# Antibody swaps against an SOS-response transcriptional repressor

The surface this antibody Fv covers is made of short helices and the loops beside them, with charged side chains lying among hydrophobic ones. It belongs to an SOS-response transcriptional repressor, or possibly one domain of it. Every structure here is a prediction and every binding outcome is inferred from those predictions, with nothing measured.

Target sequence: MPYLNLKGEMAKRNVHIEDISKLLDLHRNSVANKINGKSSFSISEAFKIRNAFFAGEDIEYLFKKE

Starting antibody: VH: QVQLQQSGPGLVKPSQTLSLTCAISGDSVSAIKRIWNWIRQSPSRGLEWLGRILYFSRFFNDYALSVKSRITINPDTSKNQFSLQLNSVTPEDTAVYYCARDLNANPLIFGIWGQGTLVTVSS VL: DIQMTQSPSSLSASVGDRVTITCRASQTIYDGLAWYQQKPGKAPKLLIYARSKLQSGVPSRFSGSGSGTDFTLTISSLQPEDFATYYCQQWNQPPTFGQGTKVEIK

In silico complex, binder last:
């Protein structure tokens, strides 16, 4: 299941897969797979993403899978 | 070794604009994954995060809600600096102002701080 | 905003004492907590981040622990240079700080 709220907030703020790739030191394909639910973000990765690009958003909202 | 050196006036009159500059040595304001913050400290409100800039595919800005309508933080890549402008100040804005860089790969954890600048807002 | 409440506001201790400072968050912050030391006239200095990770160059007598909403900074054997005010800080929406704990050496 994709992280739909994350994708929506990325679109809203113009945060691209490239930005998250640079933040986490991961290949773009790895980030794309995580965003689309083919693999998961770790808790540490989720906090880094929220704290870098989505300060003010609730972590459980942002990384809800549905 | 990264150092942050602050400059700017220590006395500002009410309704005017508070302006401070943070000069960076040993790093670059536009380096990838660098996050640059302003934080202030007063006896009445303690330590208070004001906002930041960060560079990835572009510069992003985030400002504390309490000051969002009055604050601007800008990079100056040619001088390797970043600035704080806080408009329409009142005596409640009297504080020691700090610039700070986040700890590498850990946003919102402040690993390197400037020396601090006392700004008094008074007639 | 997440409110951070420190206890105590101040304490006096002798060199060699074990000192414990607590910090309570108004809601769960997981491991998103940092501790800072501030000496008079100086900027805060990062001691501990991610609840218990010791920053480079910080003496091992400093440690952090806790979970959920309750967190502790411990100085295992207080030294004269540890006279300072200590602040906790949470790294969630927006980052907020405790009001500080002043440690005075007897």
């Amino acid at each position: 299941m994709p992280y739909l709220n994350l994708k929506g907030e990325m679109a809203k703020r113009n945060v691209h897969i490239e930005d998250i790739s640079k933040l986490l030191d991961l290949h773009r394909n790895s980030v794309a797979n995580k965003i689309n639910g083919k693999s998961s973000f770790s808790i540490s990765e989720a906090f880094k993403i929220r704290n870098a690009f989505f300060a003010g958003e609730d972590i459980e909202y942002l990384f809800k899978k549905e | 070794q990264v150092q942050l050196q602050q400059s700017g006036p220590g006395l500002v009159k009410p309704s005017q604009t508070l302006s401070l500059t943070c000069a960076i040595s040993g790093d670059s304001v536009s380096a990838i994954k660098r996050i640059w913050n302003w934080i202030r400290q007063s006896p009445s409100r303690g330590l208070e995060w004001l906002g930041r800039i960060l560079y990835f595919s572009r510069f992003f800005n985030d400002y504390a809600l309490s000051v969002k309508s009055r604050i601007t933080i800008n990079p100056d890549t040619s001088k390797n600096q970043f600035s704080l402008q806080l408009n329409s100040v009142t005596p409640e804005d009297t504080a020691v102002y700090y610039c700070a860089r986040d700890l590498n790969a850990n946003p919102l954890i402040f690993g390197i701080w400037g020396q601090g600048t006392l700004v008094t807002v008074s007639s | 905003d997440i409110q951070m409440t420190q206890s105590p506001s101040s304490l006096s201790a002798s060199v060699g004492d074990r000192v414990t400072i607590t910090c309570r968050a108004s809601q769960t912050i997981y491991d998103g907590l940092a501790w800072y030391q501030q000496k008079p006239g100086k900027a805060p200095k990062l001691l501990i981040y991610a609840r218990s990770k010791l920053q480079s160059g910080v003496p091992s007598r400093f440690s952090g622990s806790g979970s959920g909403t309750d967190f502790t900074l411990t100085i295992s054997s207080l030294q004269p240079e540890d006279f300072a005010t200590y602040y906790c800080q949470q790294w969630n929406q927006p980052p907020t700080f405790g009001q500080g704990t002043k440690v005075e050496i007897k």

Numbering runs sequentially along each chain rather than following an antibody scheme. Antibody residues are marked heavy or light, and all others are the target's. Each round alters the running best, initially the starting antibody, and is compared with it.

## Round 1: heavy arginine 58 to glutamine, light asparagine 92 to aspartate

Would this variant bind better or worse than the running best? Far worse, the prediction says. Heavy Arg58 hydrogen-bonds to the backbone of Arg13, while light Asn92 only grazes Phe47, Arg50 and Asn51. After the swaps, the antibody cannot be placed reliably. Glutamine may be too short for that bond, but neither swap is tested alone. Both are dropped.

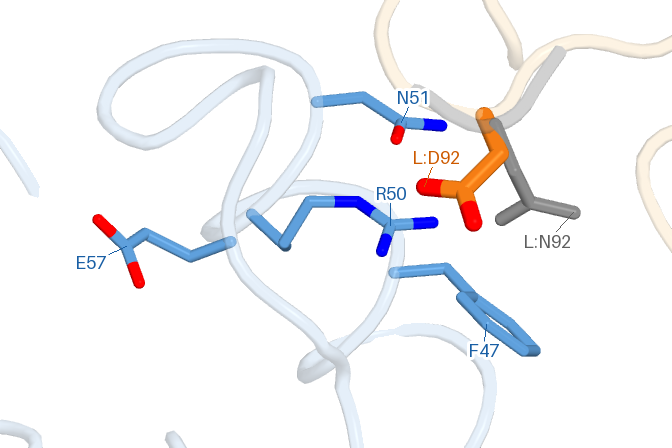
Light asparagine 92 to aspartate, overlaid on the earlier pose near Phe47, Arg50 and Asn51, with the old side chain gray, the new one orange and target residues blue. In every panel, a dashed line is a polar contact in that particular model; the text goes by what most predictions agree on, which may be fewer bonds.

## Round 2: heavy isoleucine 32 to arginine, heavy phenylalanine 60 to leucine

Is this pair favourable or unfavourable for binding? Strongly unfavourable in the model, so it is set aside. Heavy Ile32 rests against Lys22, and heavy Phe60 against Val15, Asp19 and Phe53. The variant has no dependable pose. Arginine could repel Lys22, and leucine could leave the hydrophobic patch underfilled.

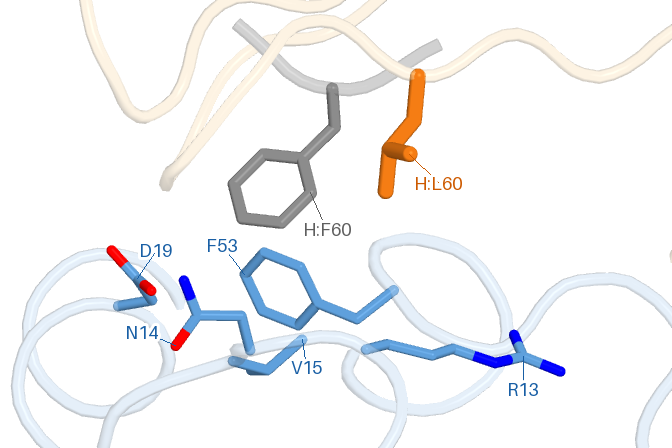
Heavy phenylalanine 60 to leucine, with Val15, Asp19 and Phe53.

## Round 3: heavy leucine 54 to glutamate, phenylalanine 56 to leucine and phenylalanine 60 to tyrosine

Do these heavy-chain swaps tighten or loosen binding? They loosen it greatly, by the look of the prediction. Heavy Leu54 touches Ala52, and heavy Phe56 lies across Asp19, Lys22, Leu23 and Phe53, which it shares in part with heavy Phe60. Making this hydrophobic cluster more polar and shrinking one member may be why no convincing pose emerges. None is kept.

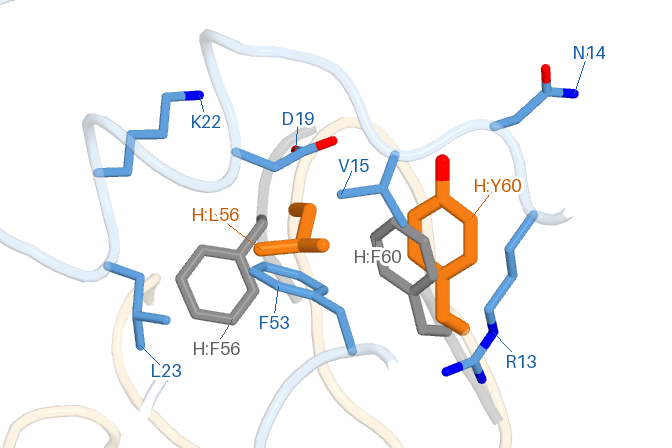
Heavy phenylalanine 56 to leucine and phenylalanine 60 to tyrosine, overlaid on the earlier pose near Val15, Leu23 and Phe53.

## Round 4: light glutamine 93 to glycine, light proline 94 to tryptophan

Does this variant bind better or worse? Better; predicted binding improves, and it becomes the running best. In CDR-L3, light Gln93 and its replacement both merely skim the target. Light Pro94 has no lasting contact, whereas tryptophan settles against Ala55 and Gly56. Heavy Phe60 also gains contact with Arg13. Those small loop residues plausibly leave room for a broad side chain, though glycine may help too.

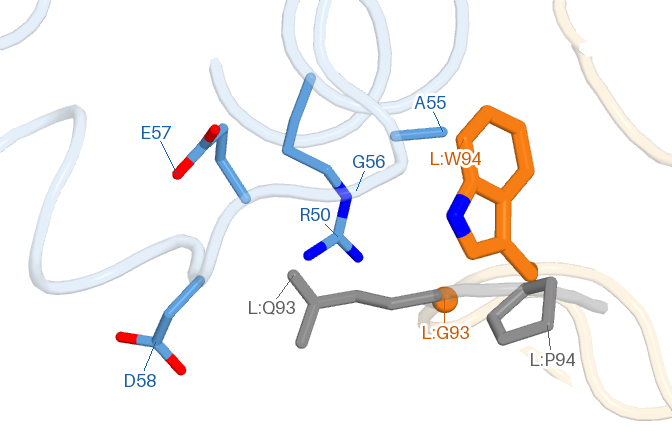
Light glutamine 93 to glycine and proline 94 to tryptophan, with Arg50, Ala55 and Gly56.

## Round 5: heavy phenylalanine 56 to tryptophan, light tyrosine 30 to glycine

Are these swaps favourable or unfavourable? Very unfavourable, as computed, and neither is retained. Heavy Trp56 meets the same residues as phenylalanine, but light Gly30 gives up tyrosine's packing against Ile43 and Phe47. Uncovering that hydrophobic surface is the visible cost, although the larger tryptophan may also fit poorly.

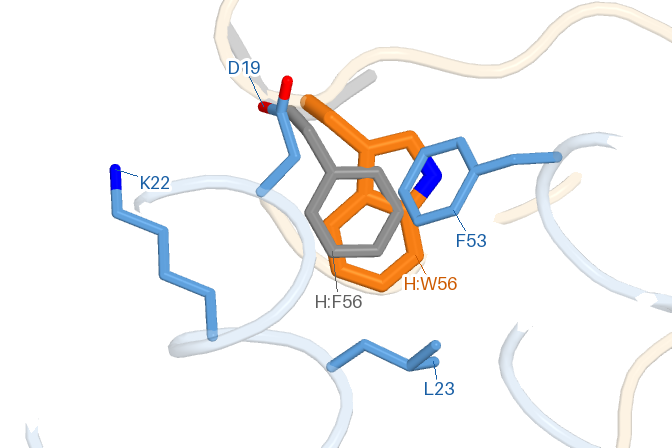
Heavy phenylalanine 56 to tryptophan, with Asp19, Lys22, Leu23 and Phe53.

## Round 6: heavy serine 57 to threonine, light glycine 32 to methionine

With these swaps, is binding tightened or loosened? Tightened in the model, and both carry forward. Heavy Thr57 preserves serine's backbone and side-chain hydrogen bonds to Asp19 and adds packing against Glu18, Asp19 and Lys22. Light Met32 reaches Phe47, where glycine offers nothing. The added nonpolar contact seems to outweigh a lost backbone hydrogen bond from light Asn92 to Arg50.

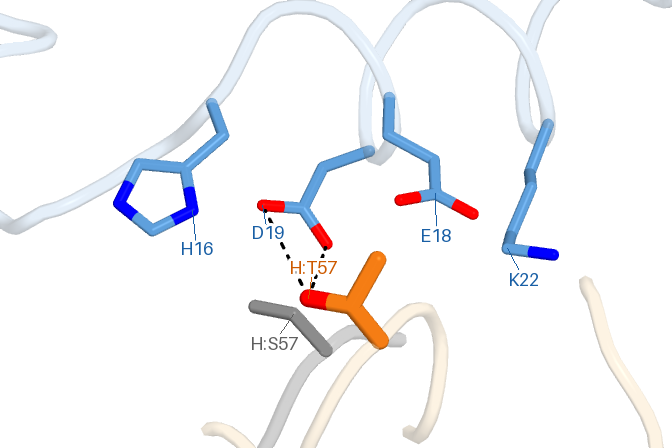
Heavy serine 57 to threonine, with Glu18, Asp19 and Lys22.

## Round 7: heavy asparagine 106 to aspartate, heavy leucine 108 to isoleucine

Would this variant bind better or worse? Neither; predicted binding is about the same, so the running best stands. In CDR-H3, heavy Asp106 meets Lys48, where asparagine has no regular partner, and heavy Ile108 touches Asn51 as leucine does. Heavy Pro107 loses Asn51 and Ala52, while heavy Arg52 moves away from the like-charged Arg13. Gains and losses may cancel.

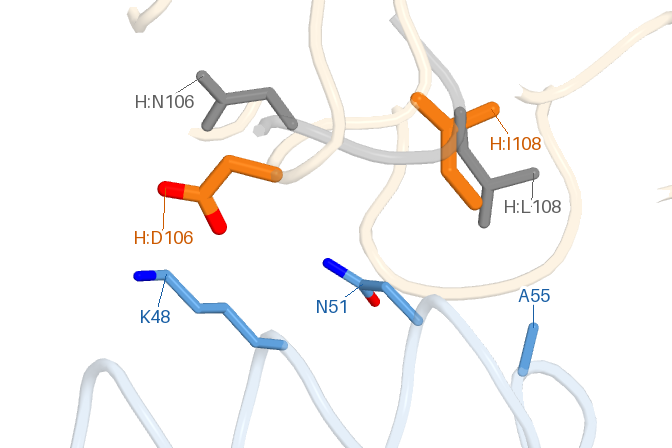
Heavy asparagine 106 to aspartate and leucine 108 to isoleucine, with Lys48 and Asn51.

## Round 8: heavy lysine 33 to glycine, heavy tyrosine 55 to phenylalanine, light tryptophan 94 to leucine

Is this set favourable or unfavourable? It looks neutral in the prediction and is not adopted. Heavy Gly33 forfeits lysine's packing on Leu23 and salt bridge to Asp25. Heavy position 55 stays clear of the target, and light Leu94 still covers Ala55 and Gly56. Light Asn92 regains its backbone bond to Arg50, while heavy Pro107 loses Ala52. Unless other changes compensate, neither the salt bridge nor the tryptophan ring seems essential.

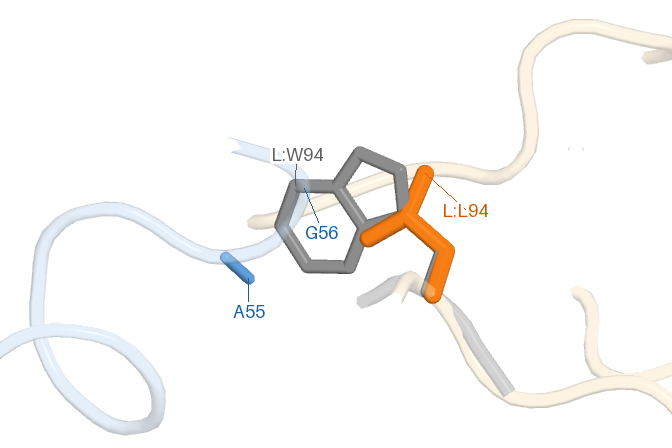
Light tryptophan 94 to leucine, with Ala55 and Gly56.

## Round 9: heavy arginine 52 to tyrosine, heavy phenylalanine 60 to tyrosine

Do these tyrosines tighten or loosen binding? They are predicted to loosen it severely and are discarded. Heavy Arg52, although near Arg13, hydrogen-bonds to the backbone of Asn51 and Ala52. A rigid ring is unlikely to reproduce those bonds, and heavy Tyr60 brings a hydroxyl to the patch around Val15 and Phe53. No trustworthy pose remains to separate the effects.

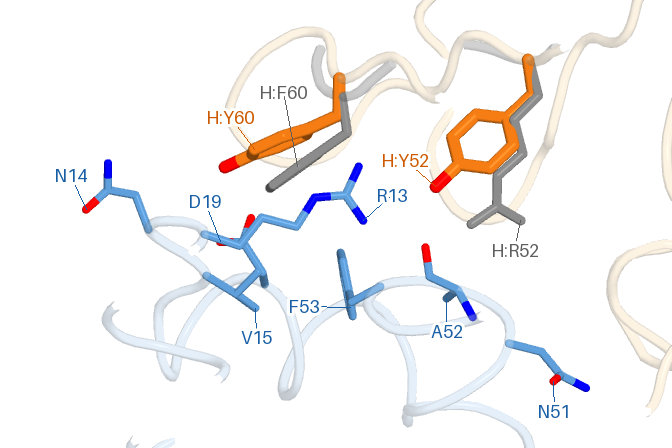
Heavy arginine 52 and phenylalanine 60 each to tyrosine, overlaid on the earlier pose near Val15, Asn51, Ala52 and Phe53.

## Round 10: heavy phenylalanine 56 to lysine, heavy leucine 108 to phenylalanine

Does this variant bind better or worse? Much worse; computed binding falls, and the running best holds. Heavy Lys56 keeps Asp19 and Phe53 but loses Lys22 and Leu23, and heavy Leu54 leaves Ala52. Heavy Phe108 adds Ala55 to its contact with Asn51. A slender, charged chain probably substitutes poorly for the ring at heavy 56.

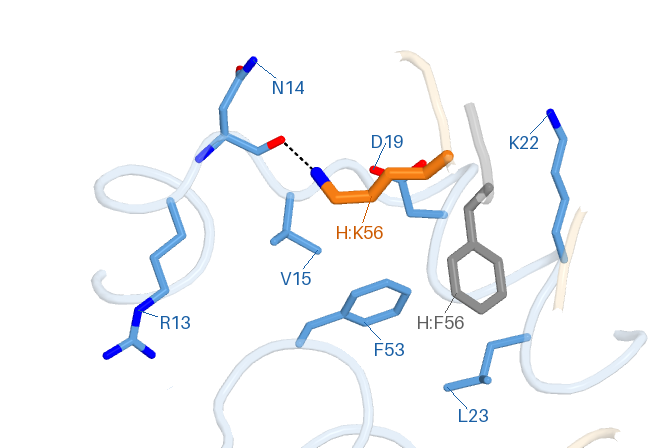
Heavy phenylalanine 56 to lysine, with Asp19, Lys22, Leu23 and Phe53.

## Round 11: heavy isoleucine 32 to serine, heavy arginine 58 to valine, light asparagine 92 to tyrosine

Are these swaps favourable or unfavourable? Markedly unfavourable in the prediction, so none survives. Heavy Ser32 only brushes Lys22, and heavy Val58 cannot make arginine's bond to the Arg13 backbone. Light Tyr92 packs against Phe47 and bonds to Arg50 through its backbone, replacing asparagine's side-chain bond. The heavy-chain losses look the likelier cause.

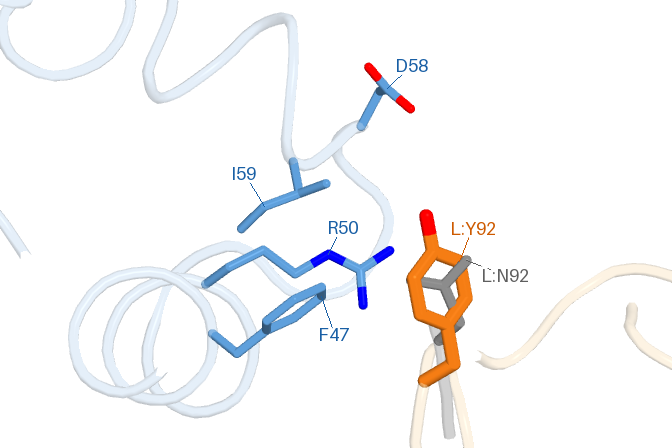
Light asparagine 92 to tyrosine, with Phe47 and Arg50.

## Round 12: heavy asparagine 61 to aspartate, asparagine 104 to glutamate and asparagine 106 to aspartate

With these acidic heavy-chain residues, is binding tightened or loosened? Tightened, according to the model, giving a new running best. The contacts hardly explain it: heavy Asp61 keeps the backbone bond to Arg13, heavy Glu104 stays off the target, and heavy Asp106 just reaches Lys48. Longer-range attraction to the target's basic residues is one possibility, though heavy Asp106 brings no net gain in round 7.

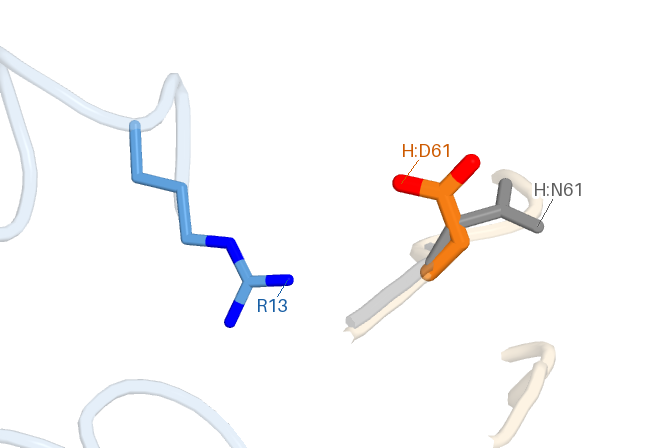
Heavy asparagine 61 to aspartate, with Arg13.

## Round 13: heavy lysine 33 to asparagine, heavy arginine 52 to tyrosine

Would this variant bind better or worse? Far worse by prediction, and it is dropped. Heavy Lys33's contacts with Lys22, Leu23 and Asp25 and heavy Arg52's backbone-directed bonds give way to an uncertain pose. Since round 8 tolerates losing the lysine, suspicion falls on the tyrosine.

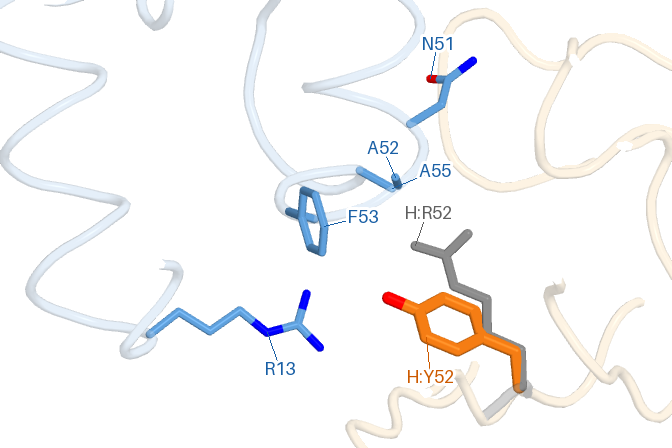
Heavy arginine 52 to tyrosine, overlaid on the earlier pose near Arg13, Asn51 and Ala52.

## Round 14: heavy threonine 57 to tryptophan, heavy alanine 105 to leucine

Is this pair favourable or unfavourable? Unfavourable, as modelled, and it is not kept. Heavy Trp57 retains a hydrogen bond to Asp19 but loses threonine's backbone bond and its contact with Lys22. Heavy Leu105, like alanine, scarcely reaches Lys48. Heavy Leu54 shifts from Ala52 to Phe53, and heavy Arg52 and Phe60 lose some packing, suggesting that the added bulk displaces CDR-H2.

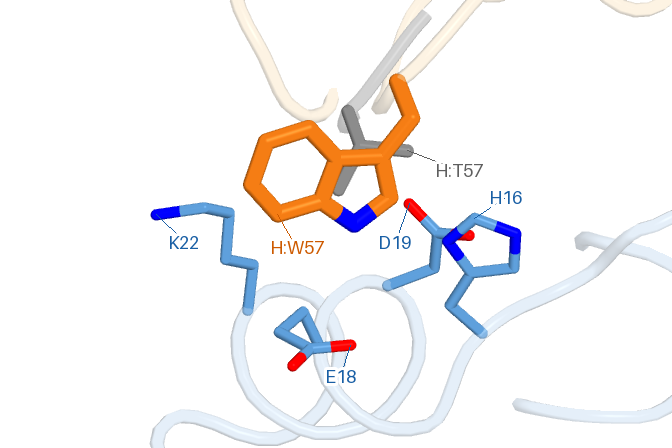
Heavy threonine 57 to tryptophan, with Glu18, Asp19 and Lys22.

## Round 15: heavy isoleucine 32 to leucine, lysine 33 to arginine and leucine 54 to asparagine

Do these heavy-chain swaps tighten or loosen binding? They loosen it in the prediction, leaving the running best unchanged. Heavy Leu32 still meets Lys22. Heavy Arg33 trades the Asp25 salt bridge for a bond to Lys22's backbone, and heavy Asn54 trades packing on Ala52 for a bond to its backbone. Light Gly93 loses its backbone bond to Asn51. The new polar contacts apparently do not repay these losses.

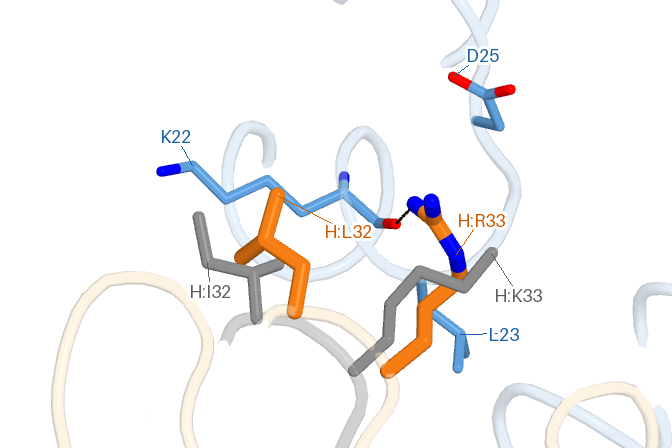
Heavy isoleucine 32 to leucine and lysine 33 to arginine, with Lys22, Leu23 and Asp25.

## Round 16: heavy phenylalanine 56 to glutamate, heavy aspartate 61 to glutamine

Does this variant bind better or worse? Much worse, the model suggests, so both swaps are discarded. Heavy Gln61 preserves the backbone bond to Arg13, but heavy Glu56 loses Lys22 and Leu23. Heavy Leu54 and light Gly93 lose contacts too. Lysine shows a similar pattern at heavy 56, which points to the missing ring more than the sign of the charge.

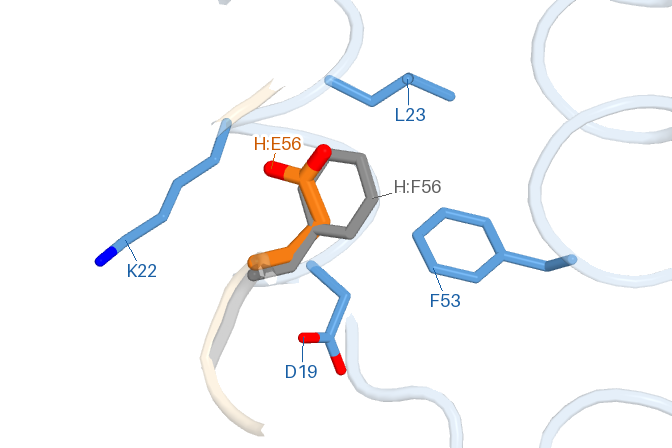
Heavy phenylalanine 56 to glutamate, with Asp19, Lys22, Leu23 and Phe53.

## Round 17: heavy isoleucine 32 to valine, heavy arginine 52 to glycine

Are these smaller residues favourable or unfavourable? Unfavourable in the computed complex, and neither is adopted. Heavy Val32 falls short of Lys22, and heavy Gly52 abandons Asn51 and Ala52. Heavy Lys33 and Thr57 also lose packing, although light Trp94 gains a backbone bond with Ala55. A pose persists, hinting that a gap at heavy 52 is less disruptive than a tyrosine.

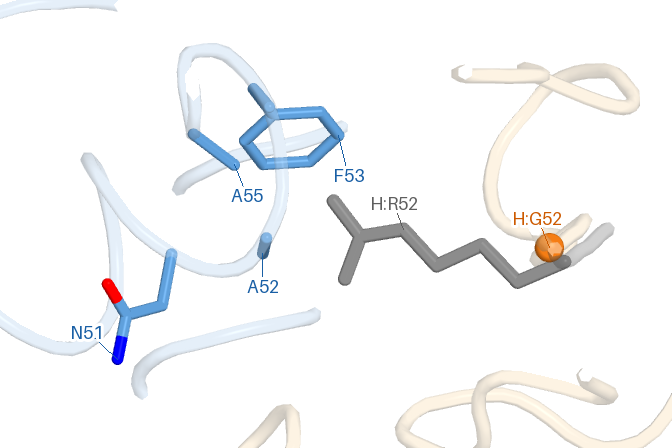
Heavy arginine 52 to glycine, with Asn51 and Ala52.

## Round 18: heavy arginine 52 to tyrosine, light tyrosine 30 to glycine

With this pair, is binding tightened or loosened? Greatly loosened, judging by the prediction, and the running best stays. The swaps remove the side chains that bond to Asn51 and Ala52 and help cover Phe47, and no reliable pose results. Each also appears in other sharply weakened variants, so both are suspect.

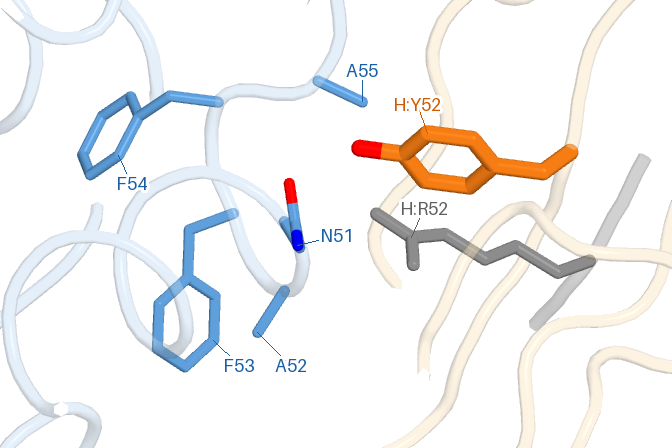
Heavy arginine 52 to tyrosine, overlaid on the earlier pose near Asn51, Ala52 and Phe53.

## The resulting antibody

The overall best comes from round 12, with a confidently modelled interface and far better predicted binding than the start. It carries heavy Thr57, Asp61, Glu104 and Asp106, and light Met32, Gly93 and Trp94.

Its sequence is: VH: QVQLQQSGPGLVKPSQTLSLTCAISGDSVSAIKRIWNWIRQSPSRGLEWLGRILYFTRFFDDYALSVKSRITINPDTSKNQFSLQLNSVTPEDTAVYYCARDLEADPLIFGIWGQGTLVTVSS VL: DIQMTQSPSSLSASVGDRVTITCRASQTIYDMLAWYQQKPGKAPKLLIYARSKLQSGVPSRFSGSGSGTDFTLTISSLQPEDFATYYCQQWNGWPTFGQGTKVEIK

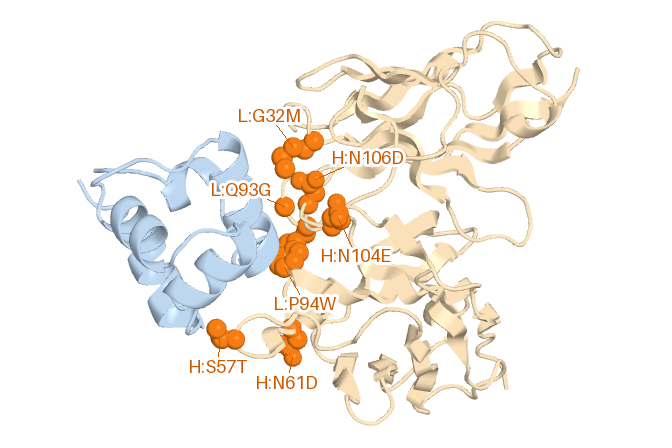
The whole final complex, with the target pale blue, the antibody pale orange and side chains that differ from the start as orange spheres.

## What does this target want from a binder?

Because the swaps come in groups, preferences at single positions are inferences. The predictions favor an interface centred on CDR-H2. Phenylalanines at heavy 56 and 60 cover Val15, Leu23 and Phe53, leucine at heavy 54 covers Ala52, and a compact threonine at heavy 57 bonds to Asp19. Arginines at heavy 52 and 58 reach the target's backbone, heavy Asp62 pairs with Arg13, and heavy Ile32 rests on Lys22.

On the light chain, they favor tyrosine at 30 and methionine at 32 against Phe47, and a sizeable hydrophobic residue at 94, next to glycine at 93, over Ala55 and Gly56. Acids at heavy 61, 104 and 106 are favored as a group, while the salt bridge to Asp25 appears dispensable.

The predictions argue against replacing either central phenylalanine, especially with a charge at heavy 56. They also disfavor tyrosine at heavy 52, bulk at heavy 57, shortening either arginine and stripping the ring from light 30.